# Antibody variants against a cyclic nucleotide-binding domain-containing protein

The target is a cyclic nucleotide-binding domain-containing protein from Nitrososphaerota.

Target sequence: MGEIGEVMHLARSGRLIVKLSSEARPGEILVDASGKRVGKIAELIGPVKAPYASVIPMTDRTAKLVGAKVFSAGMAKPARRQRR

Starting antibody Fv, numbered sequentially along each chain: VH: QVQLTESGPGLVAPSQSLSITCTVSGFDLKGVVVHWVRQPPGKGLEWLVVIFTGEDTEYNSALKSRLSISKDNSKSQVFLKMNSLQTDDTAMYYCAREFDDDYWGQGTTLTVSS VL: DIELTQSPATLSVTPGDSVSLSCRASQSVLNGLHWYQQKSHESPRLLIKYTDELDSGIPSRFSGSGSGTDFTLSINSVETEDFGMYFCQQSGVVEMTFGGGTKLEIK

This is the structural model for those sequences.
């Protein structure tokens, strides 16, 4: 598992805002340190050199995730417009 | 007490549309993720669609052209619509809350028959 | 899509026997594999989440193991209330897939 970043807060939209420490792509599935599902990256936002991800939560326990590190599951397919 | 209850038409003719409602209680629908899953008689479970907390959705790709999901947070209701029904859409239809703290409804039977 | 293959399709056992049910994923789901029990005319009931975590209220005779692509549900000393269907389900991607199920029946 590769560390992607840290959950900063829950936005009013219901999205988790993750400060990125590694390269990440829309559509990527994120997990917590124990491998439990956190959410799916919807979009990248913020400055090019210090980006954030807006993450669609896939768990009801979003308040407990604030301050948590998140990791790549390695299973997500890229968004339909993304190529590697 | 957390509860999900499906309600639907029971019997529908082929080529018609299905509308099923999931009514939830004991939690705020706005803050949770809800799935629809079906089970044909004597068969396994097939995931249909999910609606997330912010109303983003994802559909089973094989069924996407015939499905739509929406919700009304103020009424605590999630709505599933499926078009162009055929007899092999006959199944028990469940709504279920996200699987970390899973709660499933009792299900509602749909029979597609002439 | 991730396929989950359960085996065997049917297990016929006597109460008191110990059994293992297999679930194999077509690609790695890390530890994101969950087990459900379903009795006739009932909704699925979560038994084990994330490979080996018993859900609240589940008897300790149930246990899970595995990783990646190969997972096992074990029932130590089957009781009469344990007969029914068992499904695995993966959460490694947004699209949930379920295994075809294993029927646990009385011999």

All structures and binding effects here are computed, not measured, and may be mistaken.

## Light tyrosine 50 to glutamate

Light Tyr50, in CDR-L2, lies against target Lys36 and hydrogen-bonds to the backbone of target Arg37. Changing it to glutamate is expected to hurt, and the parent sequence stays. The variant cannot be placed reliably on the target. Although the charge suits these basic neighbors, it probably cannot replace the ring's surface and reach.

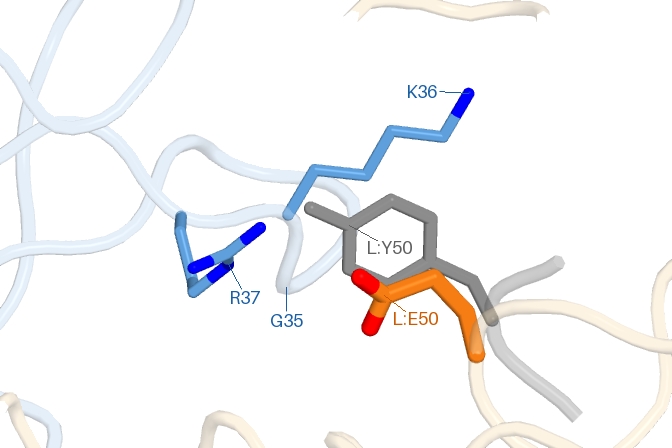
Light tyrosine 50 to glutamate near target Lys36 and Arg37, with the old side chain gray, the new one orange and target residues blue. Only one of the repeated predictions is pictured each time, with dashes for its possible hydrogen bonds; the discussion ignores those that don't recur across predictions.

## Heavy phenylalanine 52 to leucine

In CDR-H2, heavy Phe52 rests on target Ile56 and Met58. Leucine here is expected to hurt badly and is dropped. No dependable binding arrangement emerges, which suggests that this nonpolar patch needs the broad, flat ring as well as hydrophobicity.

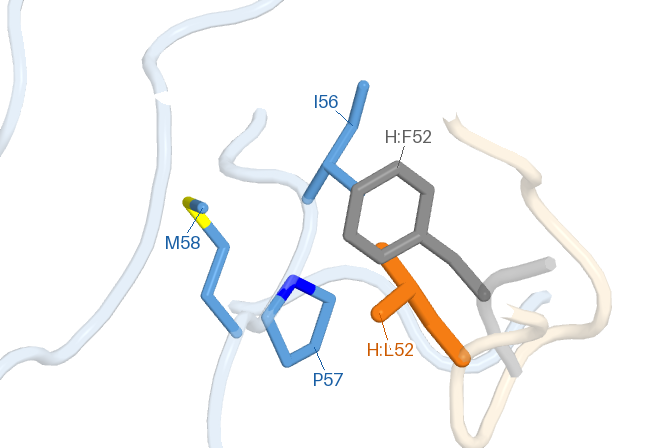
Heavy phenylalanine 52 to leucine beside target Ile56, Pro57 and Met58.

## Heavy valine 33 to isoleucine

Heavy Val33, in CDR-H1, contacts target Met58. The edit to isoleucine is expected to help and enters the parent sequence. Ile33 keeps Met58 and also reaches target Thr59, so its extra carbon probably fills available space. The gain comes despite the loss of heavy Val32's contact with target Asp60 and light Val93's backbone hydrogen bond to target Arg37.

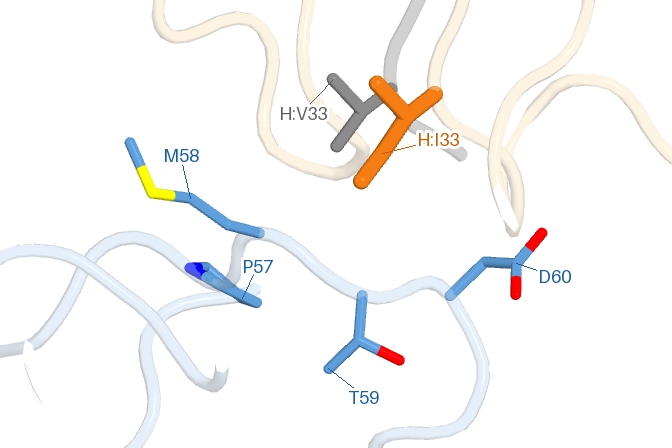
Heavy valine 33 to isoleucine near target Met58, Thr59 and Asp60.

## Heavy aspartate 100 to tryptophan

Heavy Asp100, in CDR-H3, forms a salt bridge with target Arg61. Tryptophan is expected to make little difference, so aspartate remains. The indole only grazes target Lys36, Arg37 and Arg61. Either the salt bridge contributes little or these glancing contacts offset its loss.

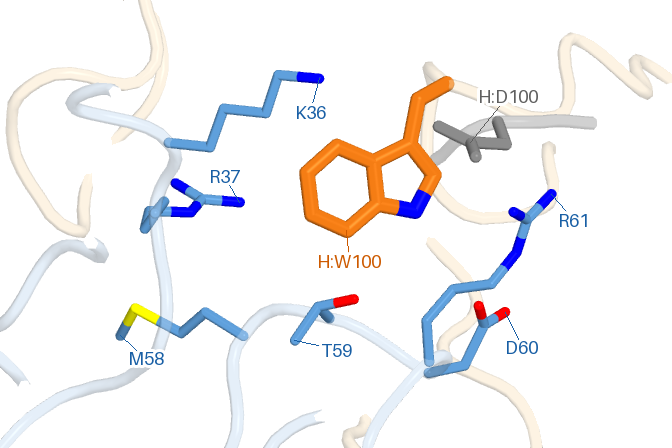
Heavy aspartate 100 to tryptophan near target Lys36, Arg37 and Arg61.

## Heavy phenylalanine 52 to proline

This variant puts proline in place of heavy Phe52, the ring against target Ile56 and Met58. It is expected to hurt severely and is set aside. Its position on the target is uncertain. Proline removes the aromatic surface, as leucine does, and may also distort the backbone.

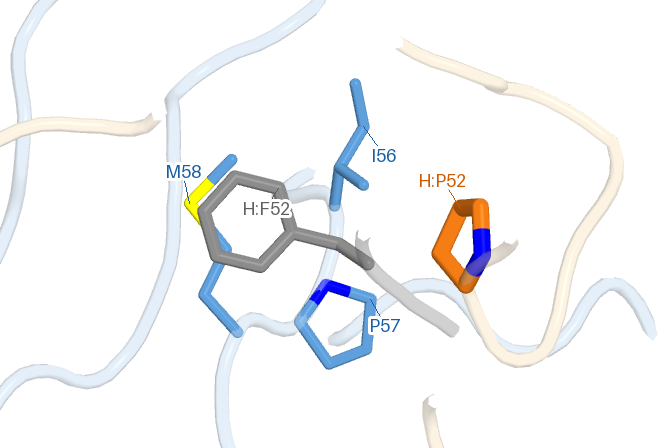
Heavy phenylalanine 52 to proline beside target Ile56, Pro57 and Met58.

## Light valine 29 to isoleucine

Light Val29, in CDR-L1, has no persistent contact with the target. With isoleucine, binding is expected to stay about the same, and the parent sequence keeps valine. Ile29 makes no lasting contact either, so the added carbon apparently has nothing on the target to engage.

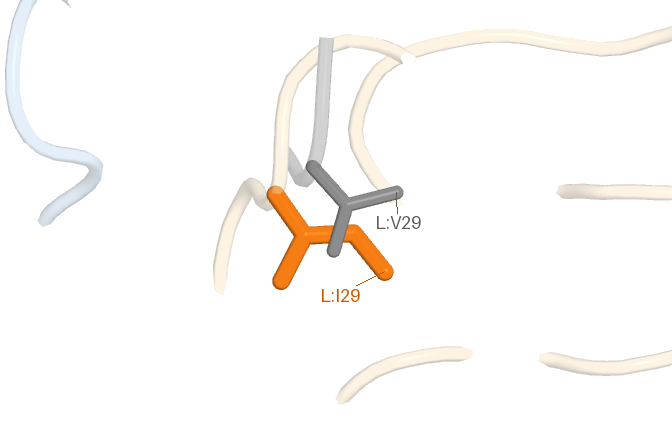
Light valine 29 to isoleucine, with no target residue near enough to draw.

## Light valine 94 to alanine

In CDR-L3, light Val94 sits against target Met58. Trimming it to alanine is expected to help, and the edit is carried forward. Ala94 just brushes target Ile29, Lys40 and Met58. A smaller side chain may let the loop settle more comfortably, though the contacts alone do not explain the gain.

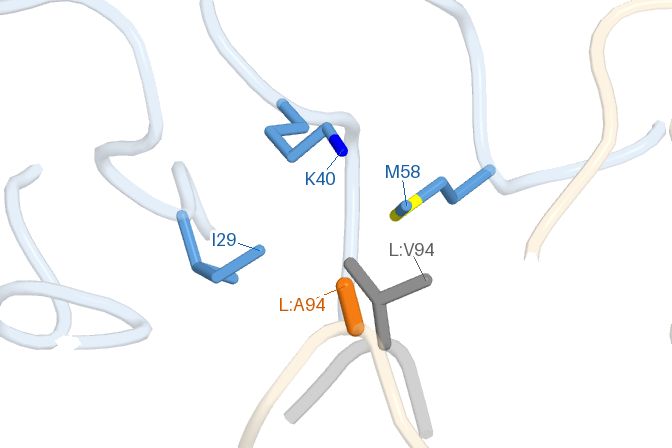
Light valine 94 to alanine near target Ile29, Lys40 and Met58.

## Light alanine 94 to tyrosine

The next edit turns light Ala94, with its faint contacts to target Ile29, Lys40 and Met58, into tyrosine. This is expected to hurt, so alanine stays. Tyr94 presses against Met58, but light Asn31 loses contact with target Gly35. Since alanine outperforms both valine and tyrosine, room here is probably limited.

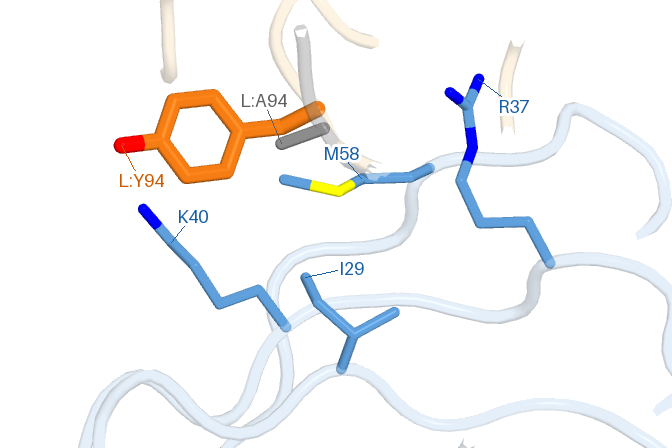
Light alanine 94 to tyrosine near target Ile29, Arg37, Lys40 and Met58.

## Heavy aspartate 56 to glutamine

Heavy Asp56, in CDR-H2, makes a salt bridge with target Arg15 and lies against target Ile56. Glutamine is expected to hurt greatly and is not kept. The Ile56 contact survives while the salt bridge disappears. The charge pair therefore seems important, and a longer, neutral amide is a poor substitute.

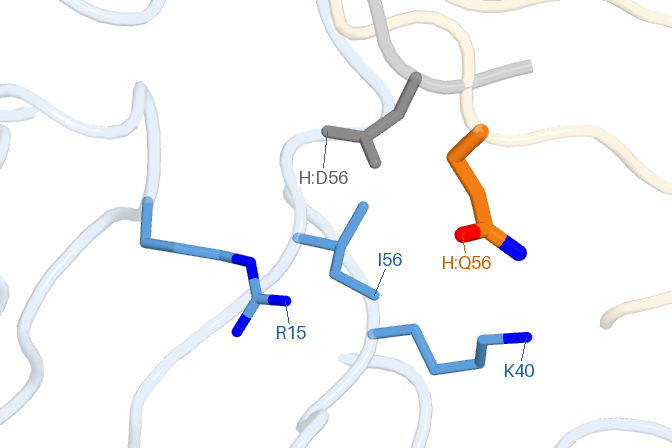
Heavy aspartate 56 to glutamine near target Arg15, Lys40 and Ile56.

## Heavy phenylalanine 52 to valine

In the current parent sequence, heavy Phe52 rests on target Met58. Replacing it with valine is expected to hurt, and phenylalanine is retained. The antibody shifts, leaving Val52 only skimming target Ile56 and Pro57. Backbone hydrogen bonds appear from heavy Ile33 to target Asp60 and from light Ser91 and Val93 to target Arg37. However, heavy Thr53 leaves Asp60, and heavy Glu98 loses its salt bridge with Arg37. The ring probably helps hold the whole interface in register.

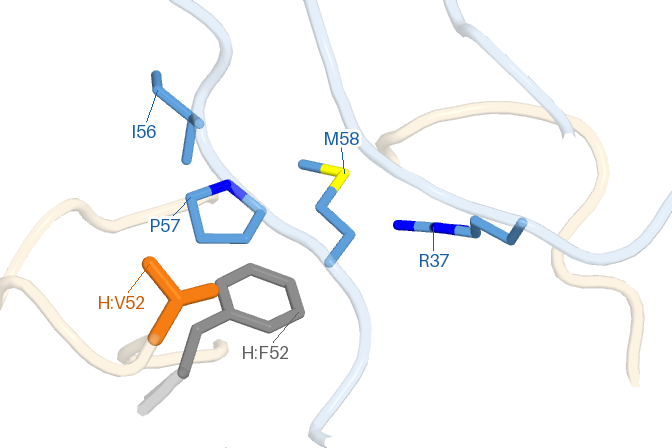
Heavy phenylalanine 52 to valine near target Arg37, Ile56, Pro57 and Met58.

## Heavy isoleucine 33 to histidine

Heavy Ile33 contacts target Met58 and Thr59. Histidine in its place is expected to hurt considerably, so the parent sequence stands. The antibody moves, and His33 trades those contacts for a hydrogen bond to the backbone of target Pro57. Heavy Phe52 gains target Ile56, but heavy Thr53 loses target Asp60 and light Asn31 loses target Gly35. A polar ring seems ill suited to a space that aliphatic side chains fill.

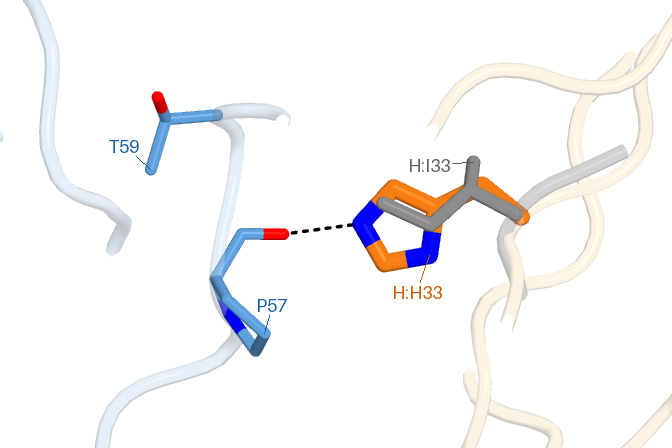
Heavy isoleucine 33 to histidine near target Pro57 and Thr59, with the old binder superimposed on the new pose.

## Light glycine 92 to tyrosine

Light Gly92, in CDR-L3, makes only marginal contact with target Ile29. Introducing tyrosine is expected to help, and this variant becomes the parent sequence. The ring lies across target Ile29 and Val31, probably covering nonpolar surface that glycine leaves exposed. Heavy Phe52 also gains target Ile56, light Ala94 closes on target Met58, and light Ser91 forms a backbone hydrogen bond to target Arg37. Light Asn31 loses contact with target Gly35.

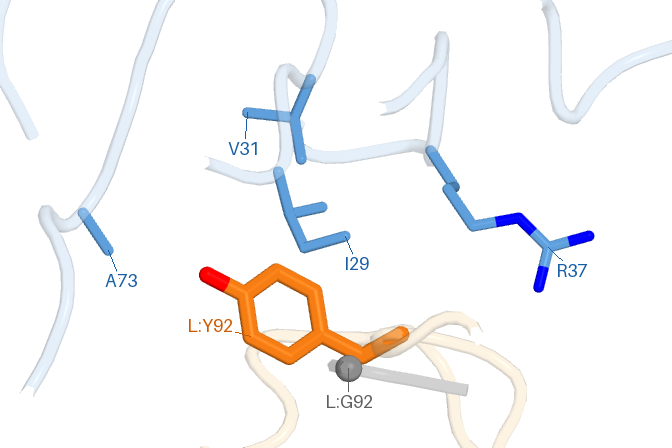
Light glycine 92 to tyrosine near target Ile29, Val31, Arg37 and Ala73.

## Heavy phenylalanine 99 to serine

In CDR-H3, heavy Phe99 grazes target Asp60. The edit to serine is expected to help and is adopted. Ser99 touches Asp60 just as lightly, so the contacts offer no explanation. A small polar residue may simply be easier to accommodate beside the carboxylate.

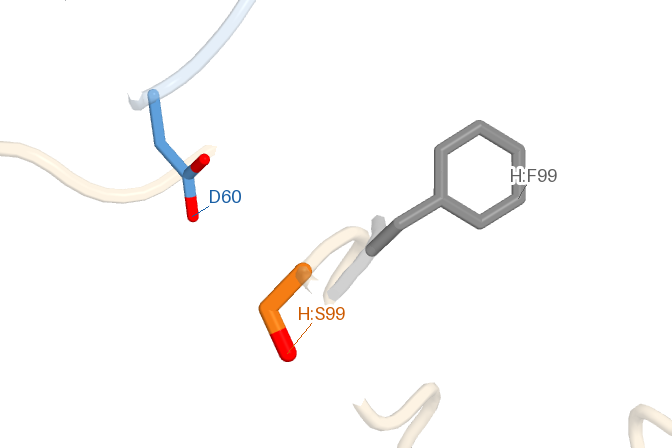
Heavy phenylalanine 99 to serine beside target Asp60.

## Heavy serine 99 to lysine

Here lysine replaces heavy Ser99, which lightly touches target Asp60. The variant is expected to hurt binding, and serine remains. Lys99 does lie against Asp60 and form a salt bridge with it. The cost of ordering and desolvating a long side chain may outweigh that pairing, and both lysine and phenylalanine may be too large here.

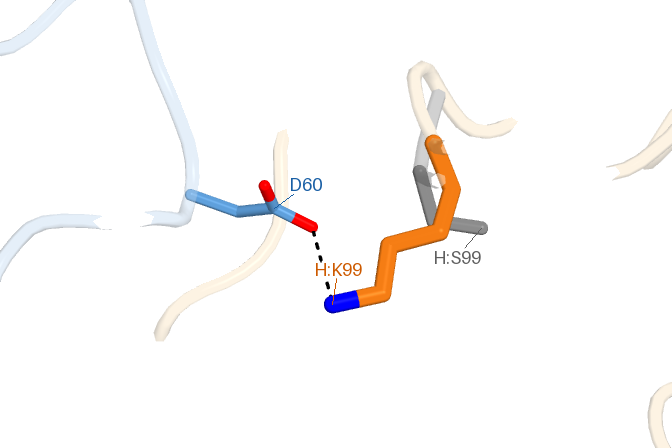
Heavy serine 99 to lysine beside target Asp60.

## Light glutamate 95 to tyrosine

Light Glu95, in CDR-L3, makes no sustained target contact. Exchanging it for tyrosine is expected to hurt, leaving the parent sequence unchanged. Tyr95 finds no steady partner either, but light Tyr92 leaves target Ile29 and Val31 for Ala73, and light Leu30 loses Val31. The harm is probably indirect, through a rearranged loop.

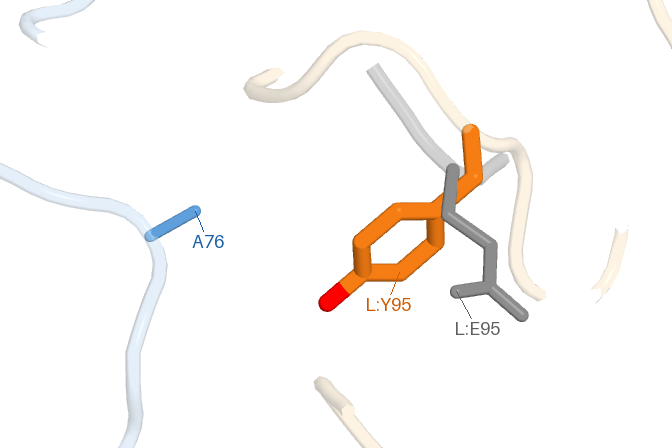
Light glutamate 95 to tyrosine near target Ala76.

## The final design

The best design carries heavy valine 33 to isoleucine, heavy phenylalanine 99 to serine, light glycine 92 to tyrosine and light valine 94 to alanine. It is expected to bind far better than the starting antibody, and its interface is predicted with confidence.

Final sequence: VH: QVQLTESGPGLVAPSQSLSITCTVSGFDLKGVIVHWVRQPPGKGLEWLVVIFTGEDTEYNSALKSRLSISKDNSKSQVFLKMNSLQTDDTAMYYCARESDDDYWGQGTTLTVSS VL: DIELTQSPATLSVTPGDSVSLSCRASQSVLNGLHWYQQKSHESPRLLIKYTDELDSGIPSRFSGSGSGTDFTLSINSVETEDFGMYFCQQSYVAEMTFGGGTKLEIK

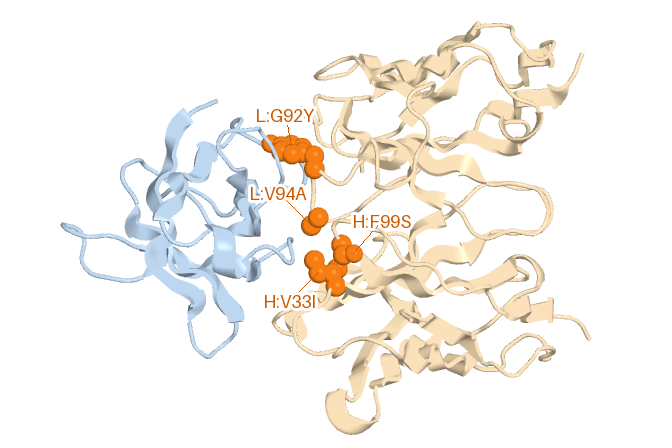
The whole final complex, with the target pale blue, the binder pale orange and side chains that differ from the start as orange spheres.

## What this target wants from a binder

The predictions favor well-fitted cover for two largely nonpolar regions. Along target Ile56 to Thr59, that means an aromatic ring at heavy 52, isoleucine at heavy 33 and a small residue at light 94. At target Ile29 and Val31, it means tyrosine at light 92, with light Leu30 alongside.

Acidic side chains meet the target's basic ones. Heavy Asp56 with target Arg15 has the clearest support. Heavy Glu58 with target Lys40, heavy Glu98 with target Arg37 and light Glu53 with target Lys36 also pair in the final model, though no variant edits them. Lys36 appears to want the ring of light Tyr50 too, while light Ser91 and Val93 hold Arg37 through backbone hydrogen bonds.

The predictions disfavor removing the rings at heavy 52 or light 50, neutralizing heavy 56, placing histidine at heavy 33, and adding bulk at heavy 99, light 94 or light 95. A new salt bridge or hydrogen bond is no assurance of a predicted gain, especially when neighboring contacts are lost to make it.